Engineer: What is the target, and where is the site?

Analyst: It is a DUF3231 family protein from Bacillaceae, possibly a single domain. The site combines a largely hydrophobic helical face with an adjoining loop.

Engineer: We start from a 73-residue helical minibinder, and every mutation is on that chain.

Target: MKRYNHNVELTSAEMANLWTQYINDSMSVCFLTHSVKVAKDKDMKEVLEFALRIAEDHIEKITHFFEQENIPIPKGFTVEEDVNLEAPALFTDTFMMVYMHVMTLLGLTGYAGAVATSTRADQIFYLCNVIRKRWSYIDELLM

Starting binder: MSIIEIFREAARHYIETARSYGMTPEDYNFRLFLGGLEQLAEAYAFLYMDPEEAEELYREVEEILAEVERELS

Predicted structure:
Amino acid sequence: MKRYNHNVELTSAEMANLWTQYINDSMSVCFLTHSVKVAKDKDMKEVLEFALRIAEDHIEKITHFFEQENIPIPKGFTVEEDVNLEAPALFTDTFMMVYMHVMTLLGLTGYAGAVATSTRADQIFYLCNVIRKRWSYIDELLM
Amino acid sequence: MSIIEIFREAARHYIETARSYGMTPEDYNFRLFLGGLEQLAEAYAFLYMDPEEAEELYREVEEILAEVERELS
């Protein structure tokens, strides 16, 4: 894939979008790491693991953007500080199914708004790719 | 089952599990429980509710969370 050349600074909206995505994804990593560990249903575990990989990939890409721009990486949430991994499941299976569905749909609206407020080509390309991946993930959740 | 009923079921599950294992809210990821429940309420309200319905949902969530804290104090 061809890397987009960027010769302008991130706008305030673009920075806010990356910051929001990072914070949300760091929380998702904490929540999903515990949820994967405690999930008993194999199909549910596979869905949770897929969501976890997506969140981890997003953090990695957002971190890369922050490093390129010499912006300090936000602390966010960490598994080490914010999670007791040995605790039992937090939520019922019913709650988890609704949570996964609703949060995926909300995420799509957020990324669409971020695209609409972005001017830099690499940001637009990144955000469009995130939307595409989430769209294919929705098909797996609609069971 | 309504979204409010799902939240109440989750809270009952949380309280019962904490008691069964002898755990405090700190031991049983209460900050993640609170965060997850509030996060879902806000997302659900944004997607599906008008402002009046959303306000009612938020009040119910606050009551549920206060109950969890009281039951485990």
């Amino acid at each position: 894939m061809k890397r987009y050349n960027h010769n302008v600074e991130l706008t305030s909206a673009e920075m806010a979008n990356l910051w929001t995505q990072y914070i949300n994804d760091s929380m998702s990593v904490c929540f999903l790491t515990h949820s994967v560990k405690v999930a008993k249903d194999k199909d549910m575990k596979e869905v949770l693991e897929f969501a976890l990989r997506i969140a981890e990939d997003h953090i990695e890409k957002i971190t890369h953007f922050f490093e390129q721009e010499n912006i300090p990486i936000p602390k966010g949430f960490t598994v080490e500080e914010d999670v007791n991994l040995e605790a039992p499941a937090l939520f019922t299976d019913t709650f988890m199914m609704v949570y996964m569905h609703v949060m995926t749909l909300l995420g799509l609206t957020g990324y669409a708004g971020a695209v609409a407020t972005s001017t830099r080509a690499d940001q637009i390309f990144y955000l469009c790719n995130v939307i595409r991946k989430r769209w294919s993930y929705i098909d797996e959740l609609l069971m | 089952m309504s979204i409010i009923e799902i939240f109440r079921e989750a809270a009952r599950h949380y309280i019962e599990t904490a008691r069964s294992y002898g755990m405090t809210p700190e031991d049983y990821n209460f900050r993640l429980f609170l965060g997850g429940l509030e996060q879902l309420a806000e997302a659900y309200a944004f997607l599906y509710m008008d402002p009046e319905e959303a306000e009612e949902l938020y009040r119910e969530v606050e009551e549920i969370l206060a109950e969890v804290e009281r039951e485990l104090s």

Analyst: All structures and binding changes here are computed, not measured. Each variant is compared with the incumbent, the best design so far.

Engineer: Take p.Met1Ile + p.Phe33Val. Met1 grazes target Thr94, and Phe33, in helix 2, rests on target Phe91. Is that positive, negative or null for affinity?

Analyst: Negative, by prediction. Ile1 has no stable contact, while Val33 meets target Leu90 and Phe91. Valine may cover that hydrophobic patch less well than a ring.

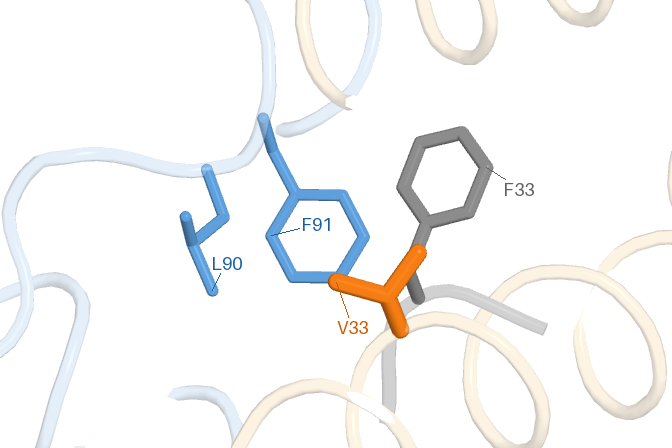
Binder p.Phe33Val beside target Leu90 and Phe91, with the old side chain gray, the new one orange and target residues blue. Dashes in these pictures mark polar contacts in a single prediction; the text goes by what most predictions agree on, which may be fewer bonds.

Engineer: In p.Ala10Ser + p.Leu40Phe, helix 1's Ala10 touches target Phe95, and helix 2's Leu40 sits among target Phe95, Val98, Tyr99 and Val102. What is the expected effect?

Analyst: Weaker binding is expected. Both keep their partners, but binder Gln39 loses its hydrogen bond to target Tyr99. Phenylalanine may crowd a spot that leucine fits.

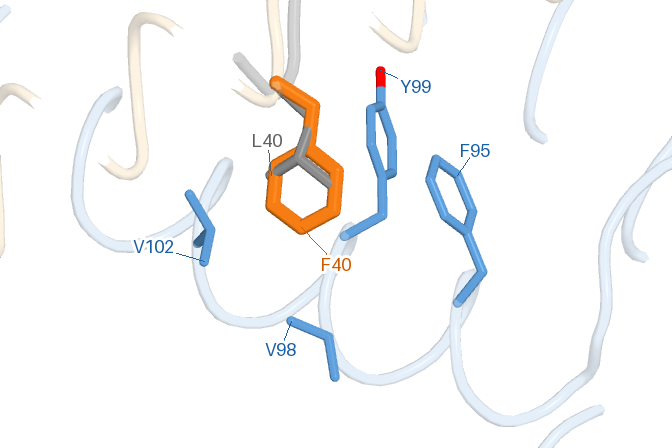
Binder p.Leu40Phe with target Phe95, Val98, Tyr99 and Val102.

Engineer: Ile6 lies against target Thr94 and Phe95; Gln39 bonds to target Tyr99 and touches Met103. True or false: p.Ile6Tyr + p.Gln39Leu boosts affinity.

Analyst: False; predicted affinity falls. Tyr6 trades target Phe95 for Val98. Leu39 adds target Asn24 and Met27 but cannot hydrogen-bond. Either bulk or the lost bond could matter.

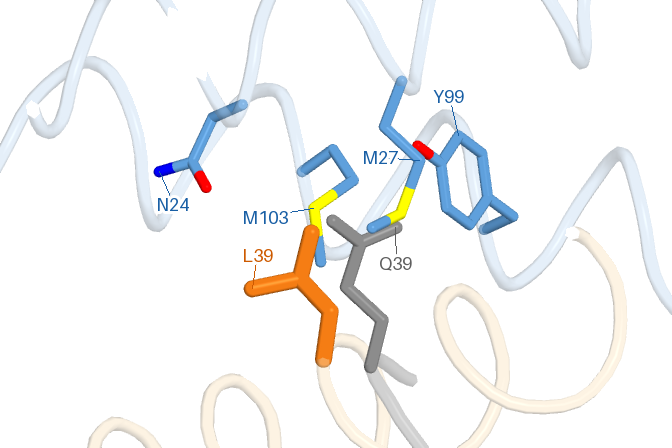
Binder p.Gln39Leu with target Asn24, Met27, Tyr99 and Met103.

Engineer: Rate p.Tyr14Asn + p.Phe33Gly. The original rings cover target Leu90 and Phe91, respectively.

Analyst: Most likely negative. Asn14 bonds to the backbone of target Leu90, but Gly33 hardly reaches the loop. A polar bond probably cannot replace both rings, and glycine tends to loosen helices.

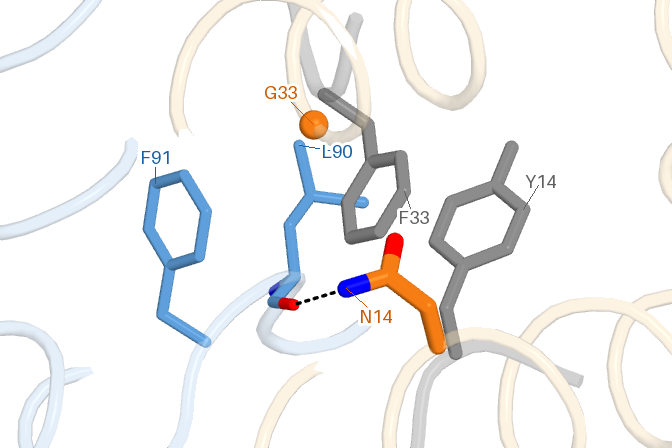
Binder p.Tyr14Asn + p.Phe33Gly with target Leu90 and Phe91.

Engineer: What about p.Phe33Asn + p.Gln39Leu, at the contacts with target Phe91, Tyr99 and Met103?

Analyst: It is expected to diminish binding. Asn33 lies on target Leu90 and Phe91, and Leu39 keeps only Met103. A polar amide seems a poor partner for that oily patch, though either mutation could be responsible.

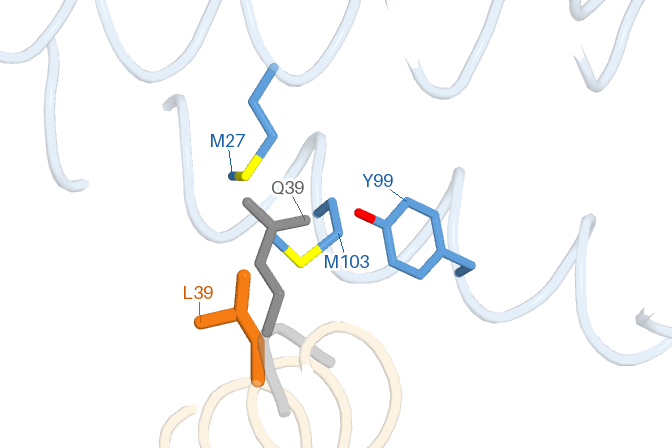
Binder p.Gln39Leu with target Met27, Tyr99 and Met103.

Engineer: Helix 1's Phe7 touches target Phe95, and Tyr14 touches target Leu90. True or false: p.Phe7Tyr + p.Tyr14Lys raises affinity.

Analyst: False; modelled affinity drops. Tyr7 keeps its contact, while Lys14 only brushes target Leu90. Losing the ring at 14 is a plausible cause.

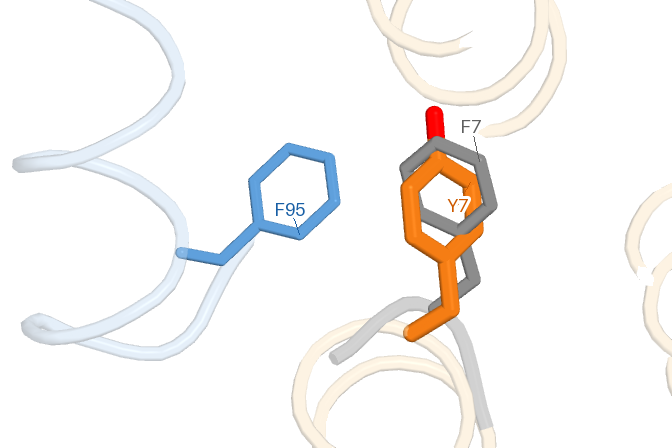
Binder p.Phe7Tyr with target Phe95.

Engineer: How does p.Ala10Ser + p.Tyr21Asp rate? Ala10 meets target Phe95, and Tyr21, late in helix 1, meets target Pro88.

Analyst: Null, most likely. Ser10 adds target Phe91 and hydrogen-bonds to Thr92, while Asp21 nearly leaves Pro88. Serine looks tolerable, which casts suspicion on Phe40 in the earlier pairing.

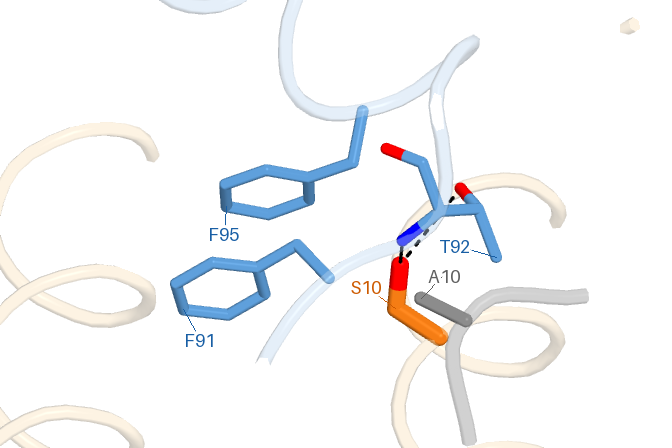
Binder p.Ala10Ser with target Phe91, Thr92 and Phe95.

Engineer: Briefly, what should p.Tyr21Met + p.Gln39Met do? Those residues contact target Pro88, and Tyr99 and Met103, respectively.

Analyst: Little change is expected. Met21 stays on target Pro88, and Met39 lies against target Met27 and Met103. The Tyr99 bond thus seems dispensable, perhaps when a flexible chain fills in.

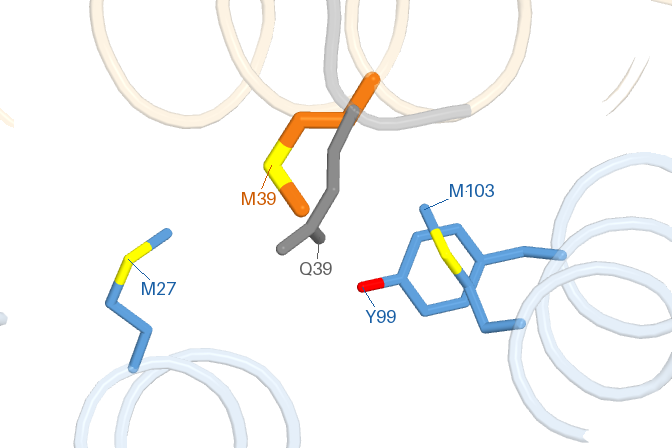
Binder p.Gln39Met with target Met27, Tyr99 and Met103.

Engineer: Asn29, early in helix 2, bonds to the backbone of target Asn84 and touches Leu90; Phe33 covers target Phe91. True or false: p.Asn29Val + p.Phe33Ser strengthens binding.

Analyst: False; computed affinity declines. Val29 meets target His34, Val83, Asn84 and Ala87 without that bond, and Ser33 still touches target Phe91. Losing both a backbone anchor and a ring probably outweighs the new packing.

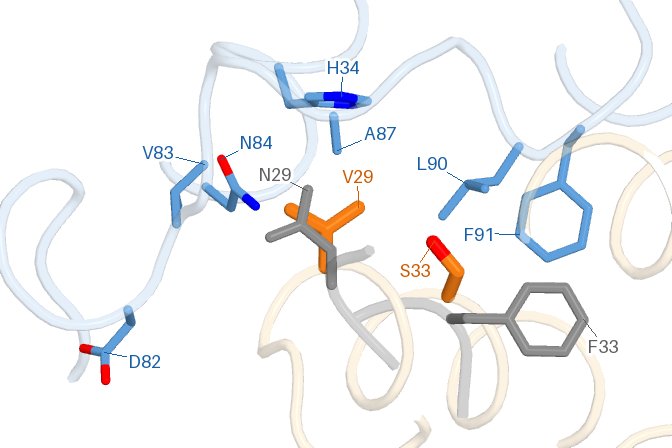
Binder p.Asn29Val + p.Phe33Ser with target His34, Asp82, Val83, Asn84, Ala87, Leu90 and Phe91.

Engineer: Rate p.Glu9Asp + p.Tyr21Asp, where Glu9 leans on target Thr92 and Tyr21 on target Pro88.

Analyst: Predicted null. Both short aspartates almost lose contact, suggesting these positions contribute little.

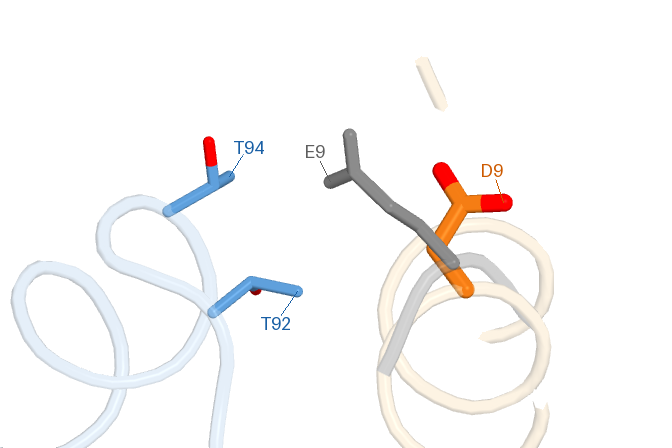
Binder p.Glu9Asp with target Thr92 and Thr94.

Engineer: What is expected of p.Ala10Pro + p.Ala43Leu? The alanines face target Phe95 and Leu106, respectively.

Analyst: Much weaker predicted binding. No reliable bound arrangement emerges, so contacts cannot explain it. Proline may break helix 1, or leucine may not fit.

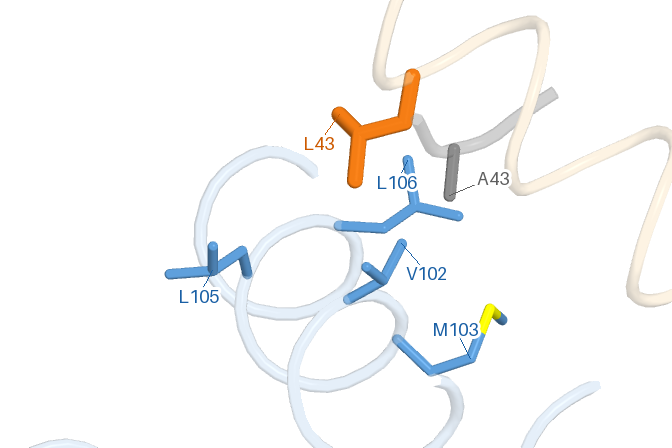
Binder p.Ala43Leu with target Val102, Met103, Leu105 and Leu106.

Engineer: Ile6 meets target Thr94 and Phe95, and Thr17 meets target Pro88. True or false: p.Ile6Tyr + p.Thr17Asn improves affinity.

Analyst: False; predicted affinity goes down. Tyr6 keeps only target Phe95, while Asn17 adds a backbone bond to target Ala89. In both Tyr6 variants, binder Glu9 leaves target Thr92 and binder Leu40 leaves target Val98, so the ring may disturb the fit.

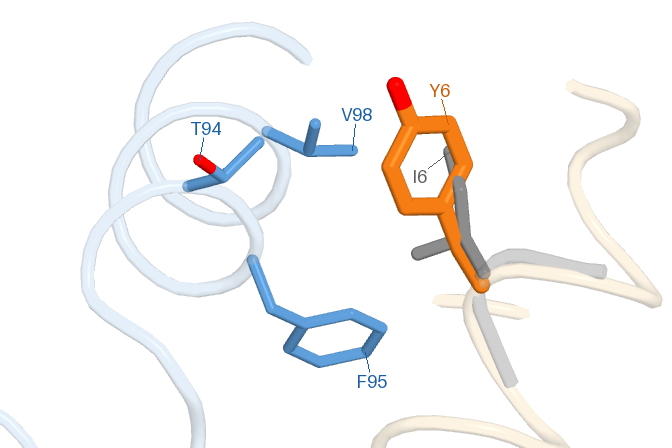
Binder p.Ile6Tyr with target Thr94, Phe95 and Val98.

Engineer: Positive, negative or null for p.Leu32Trp + p.Phe33Thr? Leu32 touches target Met27, Cys30 and Val83, and Phe33 touches target Phe91.

Analyst: Most likely null. Trp32 switches to target Phe31, and Thr33 meets target Leu90 and Phe91. So Phe33 is not indispensable; the large neighboring ring may compensate.

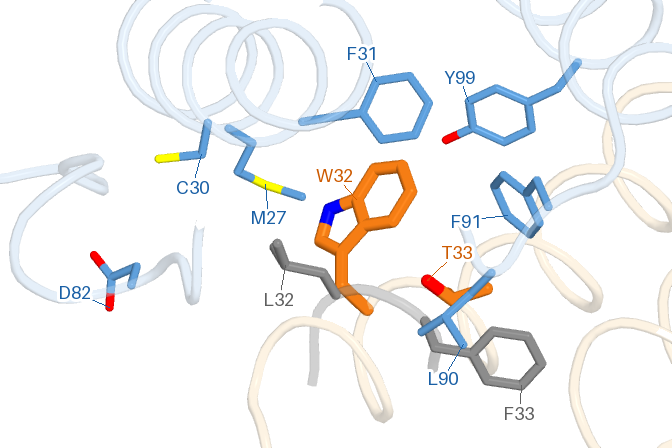
Binder p.Leu32Trp + p.Phe33Thr with target Met27, Cys30, Phe31, Asp82, Leu90, Phe91 and Tyr99.

Engineer: His13 touches target Thr92. Tyr28 lies along target Ala87 to Leu90, bonding to Ala89's backbone. What is the expected effect of p.His13Phe + p.Tyr28Lys?

Analyst: It is expected to enhance binding, and becomes the incumbent. Phe13 spans target Ala89, Leu90, Phe91 and Thr92. Lys28 bonds to the backbone of target Glu80 and lies along Glu81, Asp82 and Val83. Plausibly the ring suits the loop's hydrophobic stretch and the positive charge its acidic one, though their shares are unresolved.

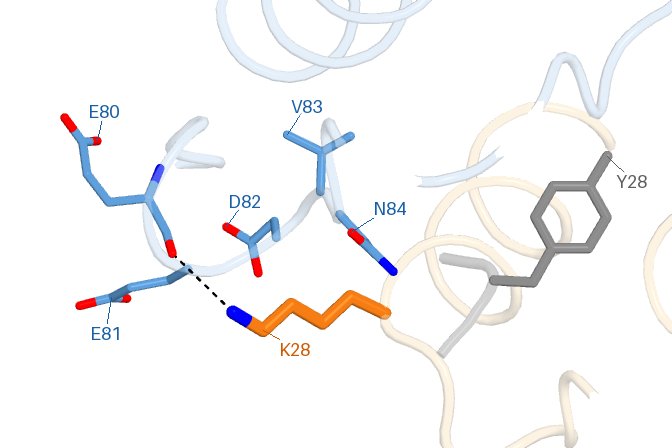
Binder p.Tyr28Lys with target Glu80, Glu81, Asp82, Val83 and Asn84, the old binder overlaid on the new pose.

Engineer: With Phe13 on target Ala89 to Thr92 and Lys28 on that acidic stretch, true or false: p.Phe13Tyr + p.Lys28Tyr boosts affinity.

Analyst: False; modelled affinity falls. Tyr13 keeps the same partners, but Tyr28 touches only target Asn84. The lost charge or the added hydroxyl at 13 could explain it.

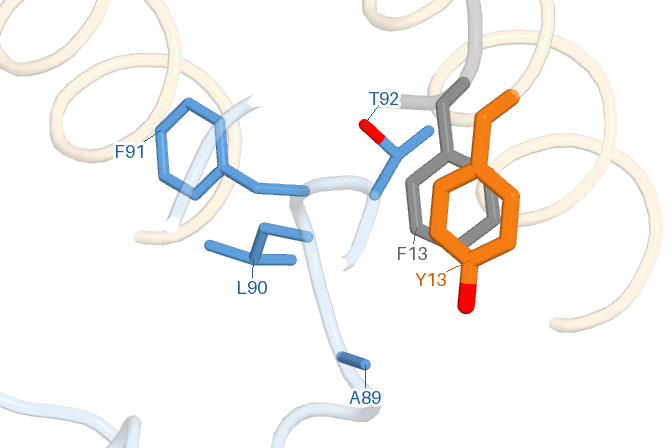
Binder p.Phe13Tyr with target Ala89, Leu90, Phe91 and Thr92.

Engineer: Rate p.Ile6Val + p.Tyr48Phe. In the incumbent, Ile6 touches target Thr94, and Tyr48, in helix 2, skims target His101 and Leu105.

Analyst: Positive, by prediction, so both mutations carry forward. Val6 meets target Thr94, Phe95 and Leu141, while Phe48 only grazes target Leu105 and Leu142. The smaller valine may seat helix 1 better, but neither mutation is tested alone.

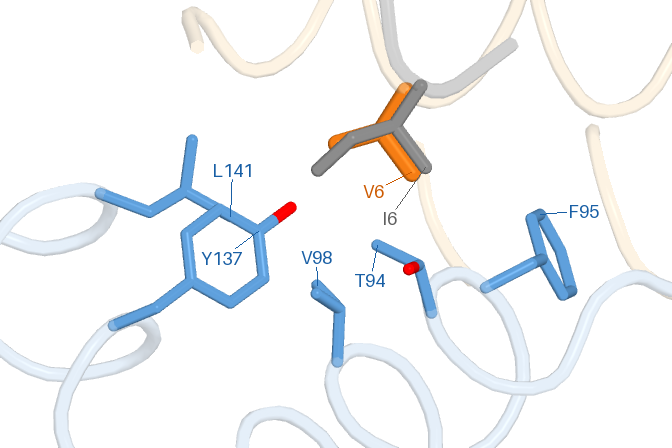
Binder p.Ile6Val with target Thr94, Phe95, Val98, Tyr137 and Leu141.

Engineer: What should p.Phe13Tyr + p.Thr17Val do? Phe13 covers target Ala89 to Thr92, and Thr17 touches target Pro88.

Analyst: Weaker binding is expected. Val17 adds target Leu90, but Tyr13 loses target Ala89, and binder Lys28 loses its backbone bond to target Glu81. Both Tyr13 variants fare worse, hinting that the hydroxyl is unwelcome.

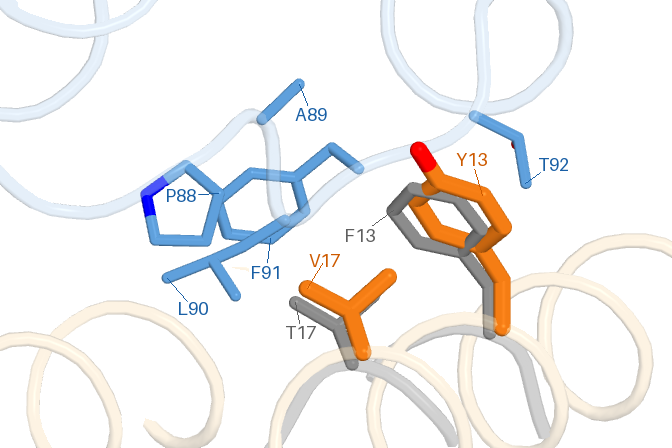
Binder p.Phe13Tyr + p.Thr17Val with target Pro88, Ala89, Leu90, Phe91 and Thr92.

Engineer: Which design is best overall?

Analyst: The one carrying p.Ile6Val + p.His13Phe + p.Tyr28Lys + p.Tyr48Phe. It is predicted to bind far better than the start, with a confidently modelled interface.

Final binder: MSIIEVFREAARFYIETARSYGMTPEDKNFRLFLGGLEQLAEAYAFLFMDPEEAEELYREVEEILAEVERELS

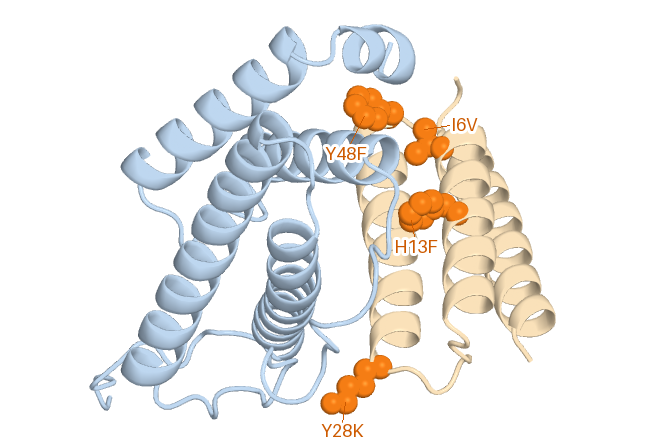
The final complex, with the target pale blue, the binder pale orange and side chains differing from the start as orange spheres.

Engineer: So what does this target want from a binder?

Analyst: The predictions favor hydrophobic cover for target Leu90, Phe91 and Phe95, supplied by binder Phe7, Phe13, Tyr14, Phe33 and Leu37. They favor compact residues at binder positions 6 and 10, and leucine at 40 against the target's helical face. Along the target's loop, they favor binder Lys28 beside the acidic residues and binder Asn29 bonding to the backbone. Binder positions 9 and 21 look permissive, and 39 accepts glutamine or methionine.

They disfavor variants with tyrosine at binder position 6 or 13, leucine at 39, phenylalanine at 40, or rings stripped from 14 or 33 without compensation, and especially proline at 10 with leucine at 43. Because the mutations come in pairs, each single-position preference remains an inference.